The starting design was a 118-residue nanobody set against a DUF4339 domain-containing protein from a Planctomycetaceae bacterium. Its CDR3 loop lay along a basic strand of the target, while CDR1, CDR2 and the framework met a neighboring loop. All structures and binding outcomes described here were predicted by computation, and none was measured. Residues are numbered sequentially along each chain.

Target: MKGTGMSTDWFFIGRAGFFRRKKAIGPLSETEVLSRIDAGEILPQTLMRSEKKTRDRWVEMKKVGPAFAHFQKLQEEKQGEAT

Starting nanobody: EVQLVESGGGLVQPGGSLRLSCTASGMIFSNNLMGWYRQAPGNQRELAATITSNGRINYADSVKGRFTISRDKNTVYLQMNSLKPEDTAVYYCHLIQIGPNGDVDEYWGQGTQVTVSS

Predicted starting complex, target first:
Amino acid sequence: MKGTGMSTDWFFIGRAGFFRRKKAIGPLSETEVLSRIDAGEILPQTLMRSEKKTRDRWVEMKKVGPAFAHFQKLQEEKQGEAT
Amino acid sequence: EVQLVESGGGLVQPGGSLRLSCTASGMIFSNNLMGWYRQAPGNQRELAATITSNGRINYADSVKGRFTISRDKNTVYLQMNSLKPEDTAVYYCHLIQIGPNGDVDEYWGQGTQVTVSS
């Protein structure tokens, strides 16, 4: 598919399925990662991995620049809603 | 049943060194991540260092350059040099195993106290 800058090789450690077992969830695009942050499934301490972006190291979401920036913006919006 | 056995904590002066070890026993999958988290009183548990079964290493910024993680099969080591009072915490061995269907089993050690004080 031409013109996509998106990577679909993200995984995170979270809970999924009927019994809410811990799983390595993926592969996810960057957009899907942001959606999971919105849903509270990926938190600053959640381990994430990408073959290309983290060279298969498991790193916390707070260390993944774009993801953490998205999380911080979401938190600021929640705080601002009180007024 | 998987068990984690930690050792190597203690009391040390600032600038000193300690070496932690942790051995995982039981059925250990080839796709796994071992490492160390730490928790000081009143703080959240934080990642210090991790190493995958194929040797991919990650460090927290606060320990990078001072701590070295290594492993030999299912034993992980944390060499802690240039210790500071802010390194005082309980250190927990951590293991994540990932099965062929993506299921994750997660294990924690009992914790070992590291105290850096003059």

In CDR3, Gly102 and Val104 made backbone hydrogen bonds with target Ala24 and Lys22, and Asp103, Asp105 and Glu106 formed salt bridges along target Arg21, Lys22 and Lys23. The binder's Leu33 and Ile98 rested on target Trp58. This design was the first template, the best design so far, from which variants were made and against which they were judged. Every substitution was in the binder.

The first variant changed isoleucine 57 to phenylalanine, in CDR2, where the isoleucine only grazed target Arg57. Calculations indicated that this was neutral toward complex formation, and the template stayed. Phe57 hydrogen-bonded to target Arg57 through its backbone, so the ring probably contributed little.

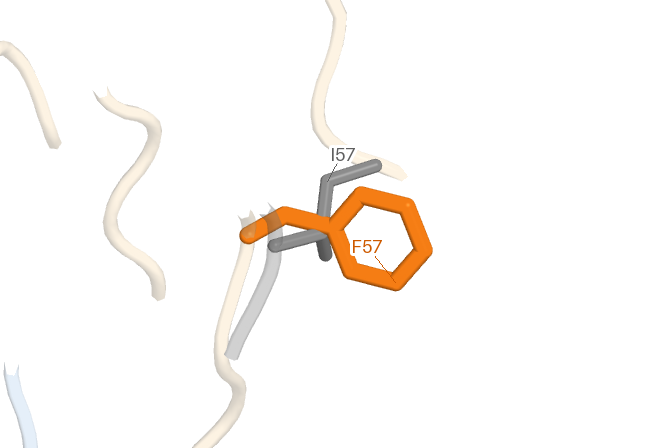
Isoleucine 57 to phenylalanine, with no target residue near enough to draw; close-ups show old side chains in gray, new ones in orange and target residues in blue. Each close-up shows one of several predicted models, with close polar atoms joined by dashes; the description keeps to bonds found in a majority of the models.

Changing leucine 33 to glutamine altered the CDR1 side chain lying on target Trp58. This binder was predicted to engage the target less tightly than the template. Gln33 still touched the tryptophan and hydrogen-bonded to its backbone, and CDR2 gained contacts. These gains may not have repaid the cost of burying a polar amide against an aromatic ring.

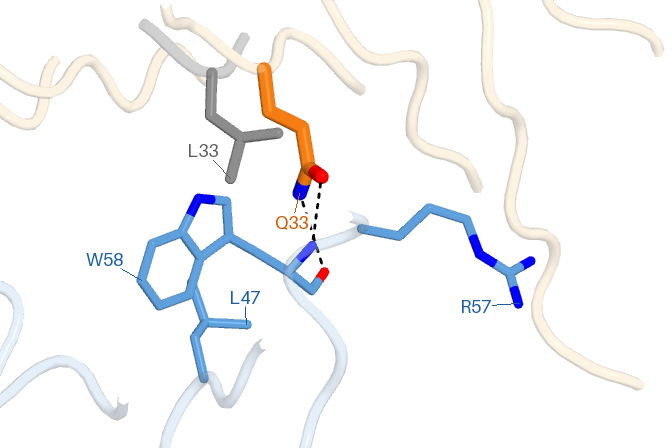
Leucine 33 to glutamine, with target Leu47, Arg57 and Trp58.

The next variant combined arginine 56 to aspartate with valine 104 to leucine. The arginine had leaned on target Arg57, and the valine on target Ile13, Lys22 and Lys23. Predicted binding was far looser, and no reliable arrangement of the complex emerged. Leucine may have fitted the strand pairing less well than β-branched valine, but neither substitution was tested alone.

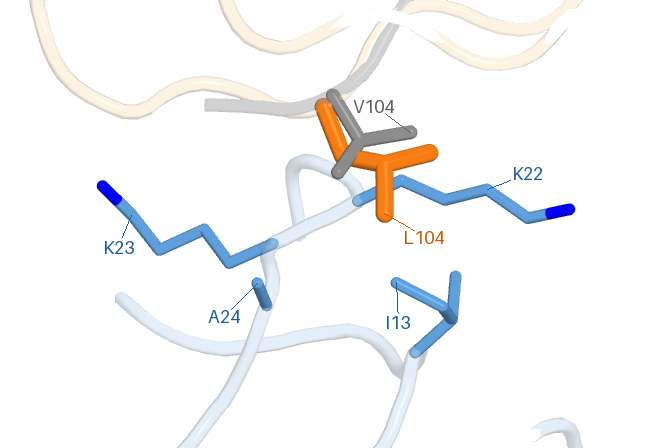
Valine 104 to leucine, overlaid on the template's pose, with target Ile13, Lys22, Lys23 and Ala24.

Changing glycine 102 to asparagine added a side chain where the backbone bonded to target Ala24. The calculations indicated that this favored complex formation, and the variant became the template. Asn102 kept that bond, while its side chain packed against the alanine and hydrogen-bonded to its backbone. Binder Asn101 also bonded to target Lys23. The small amide probably helped fasten the loop to the strand.

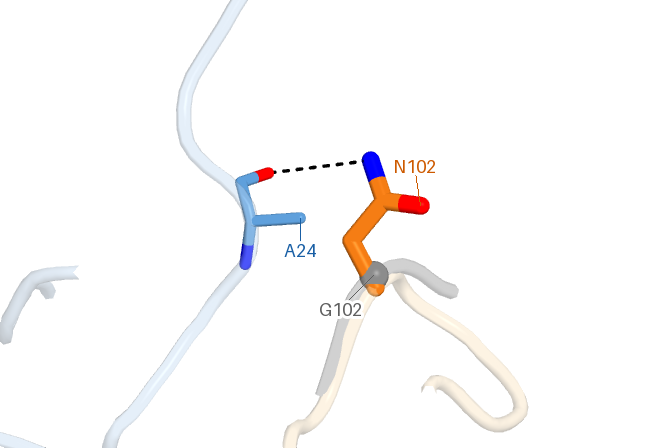
Glycine 102 to asparagine, with target Ala24.

Asparagine 102 to glutamate was then paired with aspartate 103 to serine, replacing the residues that held target Ala24 and bridged to target Arg21 and Lys23. The modelled binder engaged less tightly than the template. It took a different pose, with Glu102 just reaching target Leu43 and Ser103 against target Arg20. Changing adjacent anchors together may have released the loop.

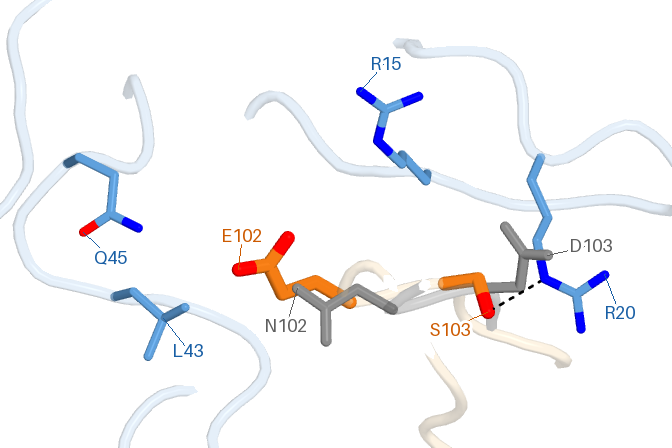
Asparagine 102 to glutamate and aspartate 103 to serine, with the template overlaid on the new pose near target Arg15, Arg20, Leu43 and Gln45.

Another variant joined asparagine 58 to aspartate with aspartate 103 to proline. Asn58 had lightly brushed target Arg57, Trp58 and Val59, while Asp103 held its salt bridges. Binding was predicted to be far looser, with no dependable pose. Proline removes the charge and constrains the backbone, making it a plausible but unproven cause.

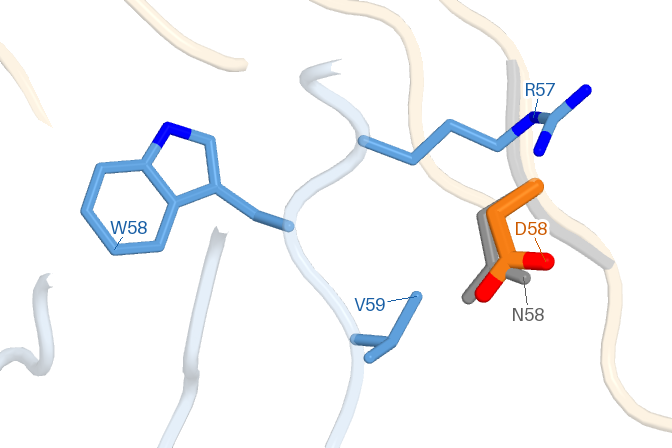
Asparagine 58 to aspartate, overlaid on the template's pose, with target Arg57, Trp58 and Val59.

Isoleucine 57 to aspartate came with glutamate 106 to glutamine. In this template, the isoleucine's backbone bonded to target Arg57, and the glutamate paired with target Lys22. Calculations indicated that the combination strongly disfavored complex formation. The pose shifted, and neither new residue kept a lasting contact. Losing the charge opposite the lysine may have contributed.

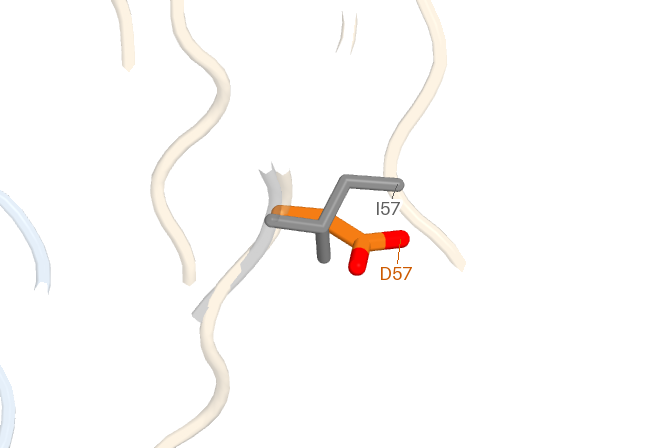
Isoleucine 57 to aspartate, with the template overlaid on the new pose and no target residue near enough to draw.

Isoleucine 96 to leucine and glycine 99 to tyrosine both fell in CDR3. The isoleucine scarcely reached target Leu47, and the glycine had no consistent partner. This binder was predicted to engage more tightly and became the template. Leu96 packed against target Ile13, Tyr99 made no stable contact, and binder Asp105 regained its salt bridge to target Arg21. Binder Ile98 left target Ala24, and the added hydrogen bonds from Asn101 and Asn102 disappeared. Better nonpolar packing may have outweighed these losses, although tyrosine could also have shaped the loop.

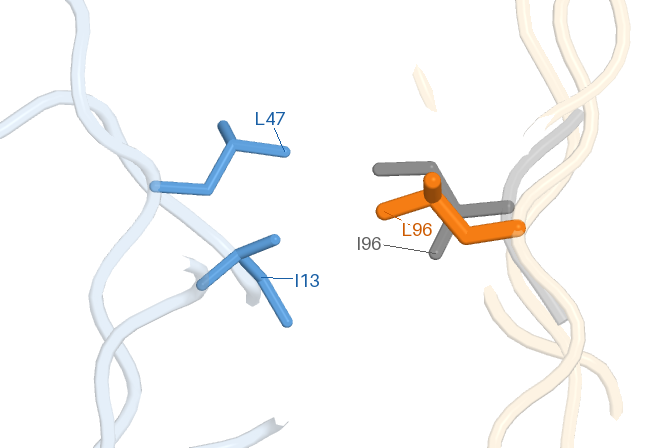
Isoleucine 96 to leucine, with target Ile13 and Leu47.

Asparagine 58 to aspartate was tried again, now with isoleucine 98 to phenylalanine. The old residues lay against target Val59 and Trp58, respectively. Predicted binding was tighter, and both substitutions entered the template. Asp58 kept the valine contact and formed salt bridges with target Arg57 and Lys63, while Phe98 spanned target Ile13, Ala24 and Trp58. Binder Thr50 and Val104 gained hydrogen bonds to target Trp58 and Arg21. Complementary charge and fuller packing could each have helped. The result also made proline the likelier problem in the earlier aspartate 58 variant.

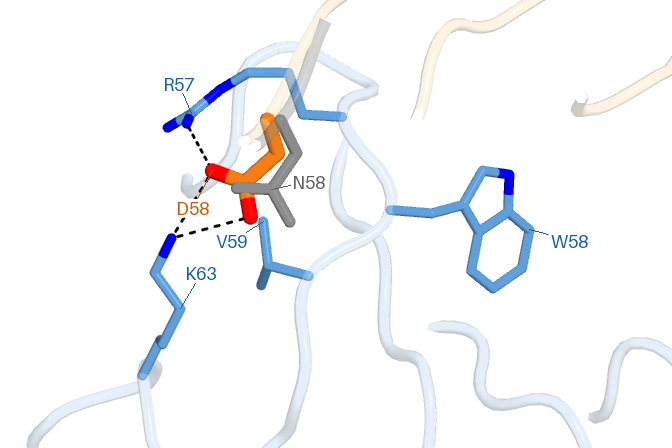
Asparagine 58 to aspartate, with target Arg57, Trp58, Val59 and Lys63.

Arginine 56 to glycine was combined with isoleucine 57 to asparagine. The arginine had bonded to the backbone of target Arg55 and packed against target Asp56 and Arg57, which the isoleucine only skimmed. The calculations indicated a neutral effect, leaving the template unchanged. Gly56 made little contact and binder Asp58 lost its bridge to target Arg57, but the backbone of Asn57 bonded to that arginine, perhaps compensating.

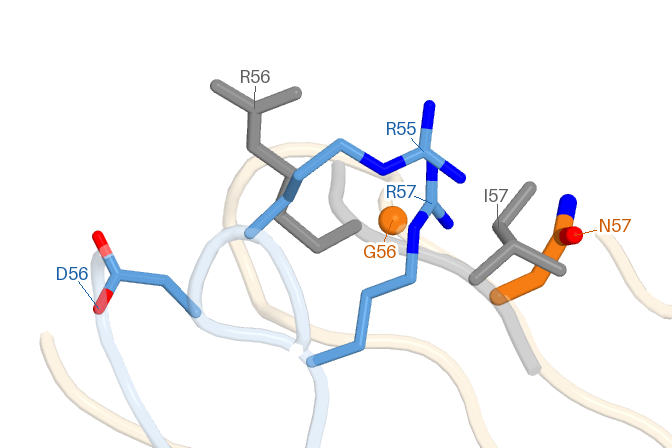
Arginine 56 to glycine and isoleucine 57 to asparagine, with target Arg55, Asp56 and Arg57.

Changing aspartate 58 to arginine reversed the charge facing target Arg57 and Lys63. The modelled binder engaged far less tightly. Its pose shifted, bringing Arg58 to target Ser35, Asp38 and His70, and binder Thr50 and Arg56 lost their hydrogen bonds. A long, positive side chain was probably repelled by the original basic site.

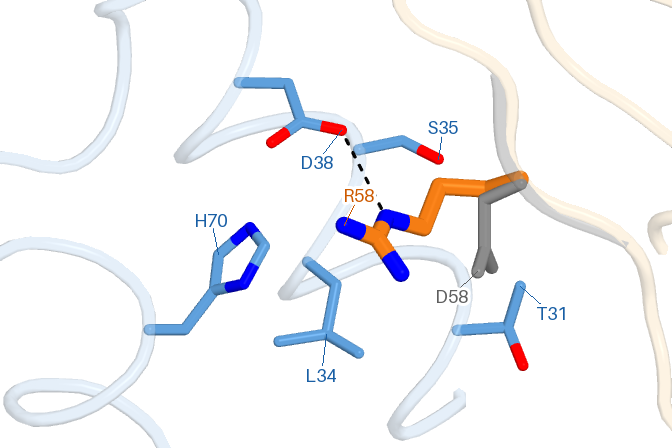
Aspartate 58 to arginine, with the template overlaid on the new pose near target Ser35, Asp38 and His70.

Aspartate 58 to asparagine, together with asparagine 102 to valine, removed the same charge and altered the partner of target Ala24. Predicted binding was much looser. In a different pose, Asn58 met target Leu34 and Asp38, and Val102 hardly reached target Arg15 and Arg20. Earlier templates had accommodated Asn58, so valine may have added to the cost of the lost salt bridges.

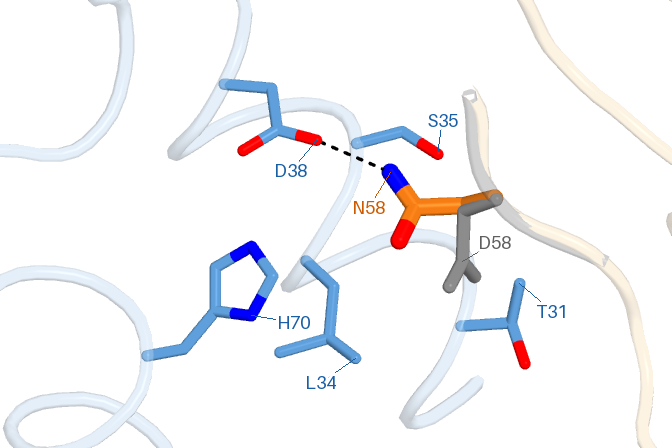
Aspartate 58 to asparagine, with the template overlaid on the new pose near target Leu34, Ser35 and Asp38.

Arginine 56 to asparagine and asparagine 102 to isoleucine changed the contacts with target residues 55 to 57 and Ala24. Calculations indicated that they strongly disfavored complex formation. Asn56 only grazed its neighbors. Ile102 kept the backbone bond and packed on target Lys23, but binder Asp103 and Val104 lost contacts with target Arg21. Since Arg56 had been replaced before without penalty, β-branching at 102 was the likelier cause, though it was not isolated.

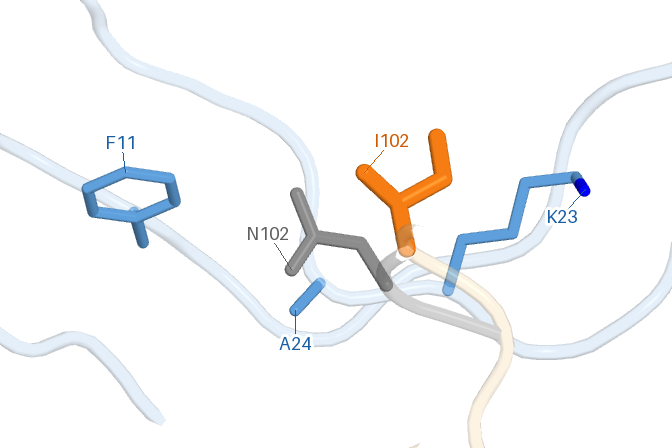
Asparagine 102 to isoleucine, with target Phe11, Lys23 and Ala24.

Threonine 50 to arginine and threonine 52 to leucine enlarged two CDR2 residues. Thr50 had bonded to the backbone of target Trp58, and Thr52 sat loosely by target Asp56 and Trp58. This binder was predicted to engage far less tightly, and no credible pose was found. The larger side chains may have crowded the tryptophan, besides removing the bonding hydroxyl.

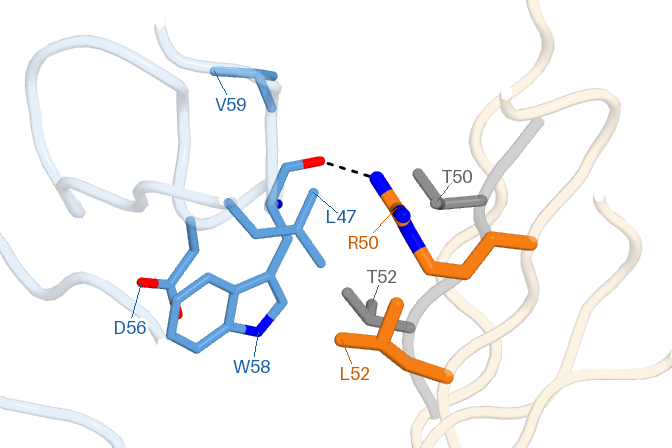
Threonine 50 to arginine and threonine 52 to leucine, with target Leu47, Asp56, Trp58 and Val59.

Tyrosine 99 to leucine accompanied asparagine 102 to serine. The tyrosine had just reached target Arg21, and the asparagine lay on target Ala24. Predicted binding was probably indistinguishable from the template's, and neither substitution was kept. Leu99 found no regular partner, and binder Asp103 and Val104 lost some contact with target Arg21. Ser102 preserved the backbone bond, suggesting that a small residue sufficed there.

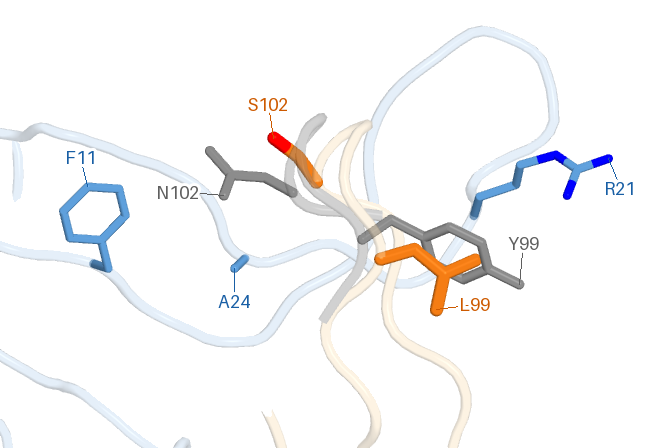
Tyrosine 99 to leucine and asparagine 102 to serine, with target Phe11, Arg21 and Ala24.

Changing aspartate 103 to asparagine neutralized the residue bridging target Arg21 and Lys23. The calculations indicated little effect on complex formation, and the template stood. Asn103 still packed on the arginine and hydrogen-bonded to the lysine, so a polar group of the same shape apparently could replace the charge.

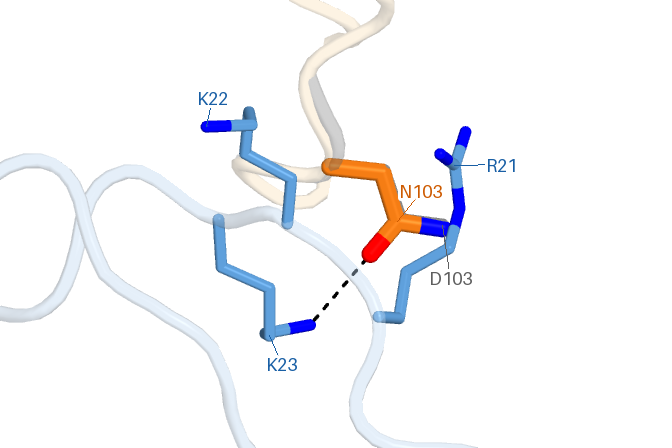
Aspartate 103 to asparagine, with target Arg21, Lys22 and Lys23.

Changing asparagine 102 to glycine removed the side chain resting on target Ala24. The modelled binder engaged about as tightly as the template, which was retained. The backbone bond survived. Asparagine's earlier advantage may have faded because its side-chain hydrogen bond had already been lost.

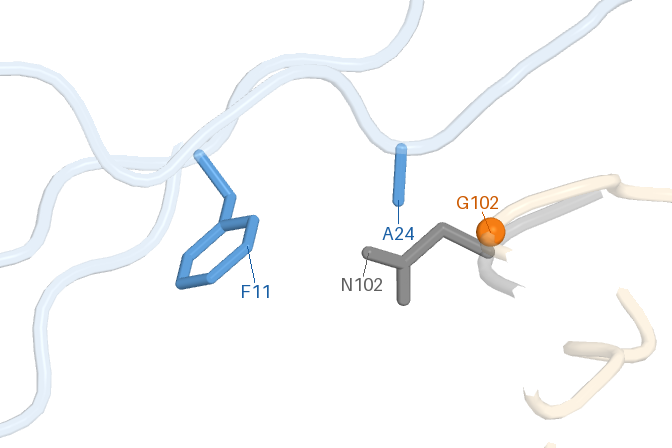
Asparagine 102 to glycine, with target Phe11 and Ala24.

Valine 104 to isoleucine was paired with glutamate 106 to threonine. The valine had bonded to target Arg21 and Lys22 and packed along Lys22 to Ala24, while the glutamate bridged to that lysine. Predicted binding was looser. Ile104 added packing on target Ile13 but lost the bond to Arg21, and Thr106 offered target Lys22 only a hydrogen bond. Either loss could have been responsible.

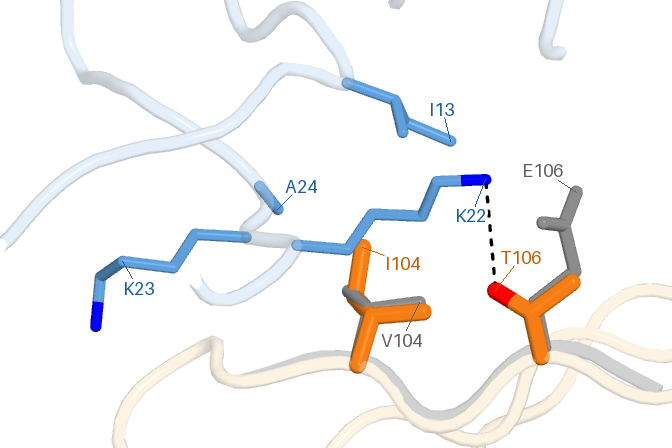
Valine 104 to isoleucine and glutamate 106 to threonine, with target Ile13, Lys22, Lys23 and Ala24.

The best design was therefore the template carrying asparagine 58 to aspartate, isoleucine 96 to leucine, isoleucine 98 to phenylalanine, glycine 99 to tyrosine and glycine 102 to asparagine. It was predicted to bind far better than the starting design, with a confidently modelled interface.

Final nanobody: EVQLVESGGGLVQPGGSLRLSCTASGMIFSNNLMGWYRQAPGNQRELAATITSNGRIDYADSVKGRFTISRDKNTVYLQMNSLKPEDTAVYYCHLLQFYPNNDVDEYWGQGTQVTVSS

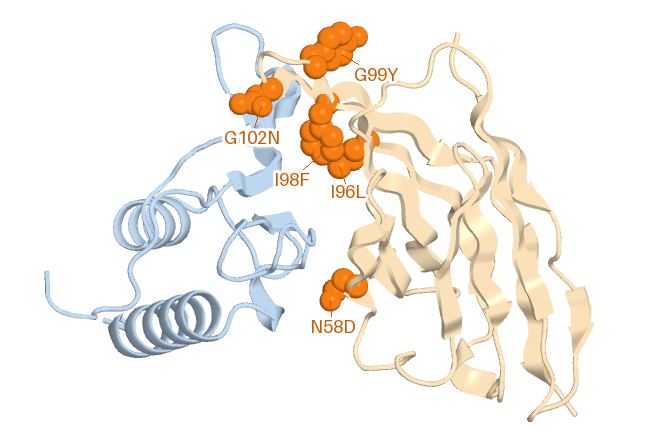
The final complex, with the target in pale blue, the binder in pale orange and side chains that differ from the start as orange spheres.

The predictions favored a binder that covered the target's Ile13, Ala24 and Trp58 with nonpolar side chains, here Leu33, Leu96 and Phe98, and paired its backbone with the strand from target Arg21 to Ala24. That pairing was best served by Val104 and by asparagine, serine or glycine at 102. Acidic residues suited the basic surroundings, with Asp58 facing target Arg57 and Lys63, Asp105 facing target Arg21 and Glu106 facing target Lys22, while 103 accepted aspartate or asparagine. Binder positions 56, 57 and 99 tolerated some variation. The predictions argued against glutamine at 33 and arginine at 58. Less certainly, because these substitutions came in pairs, they also argued against bulk at 50 and 52, β-branched residues or glutamate at 102, proline at 103, larger residues at 104 and loss of the charge at 106.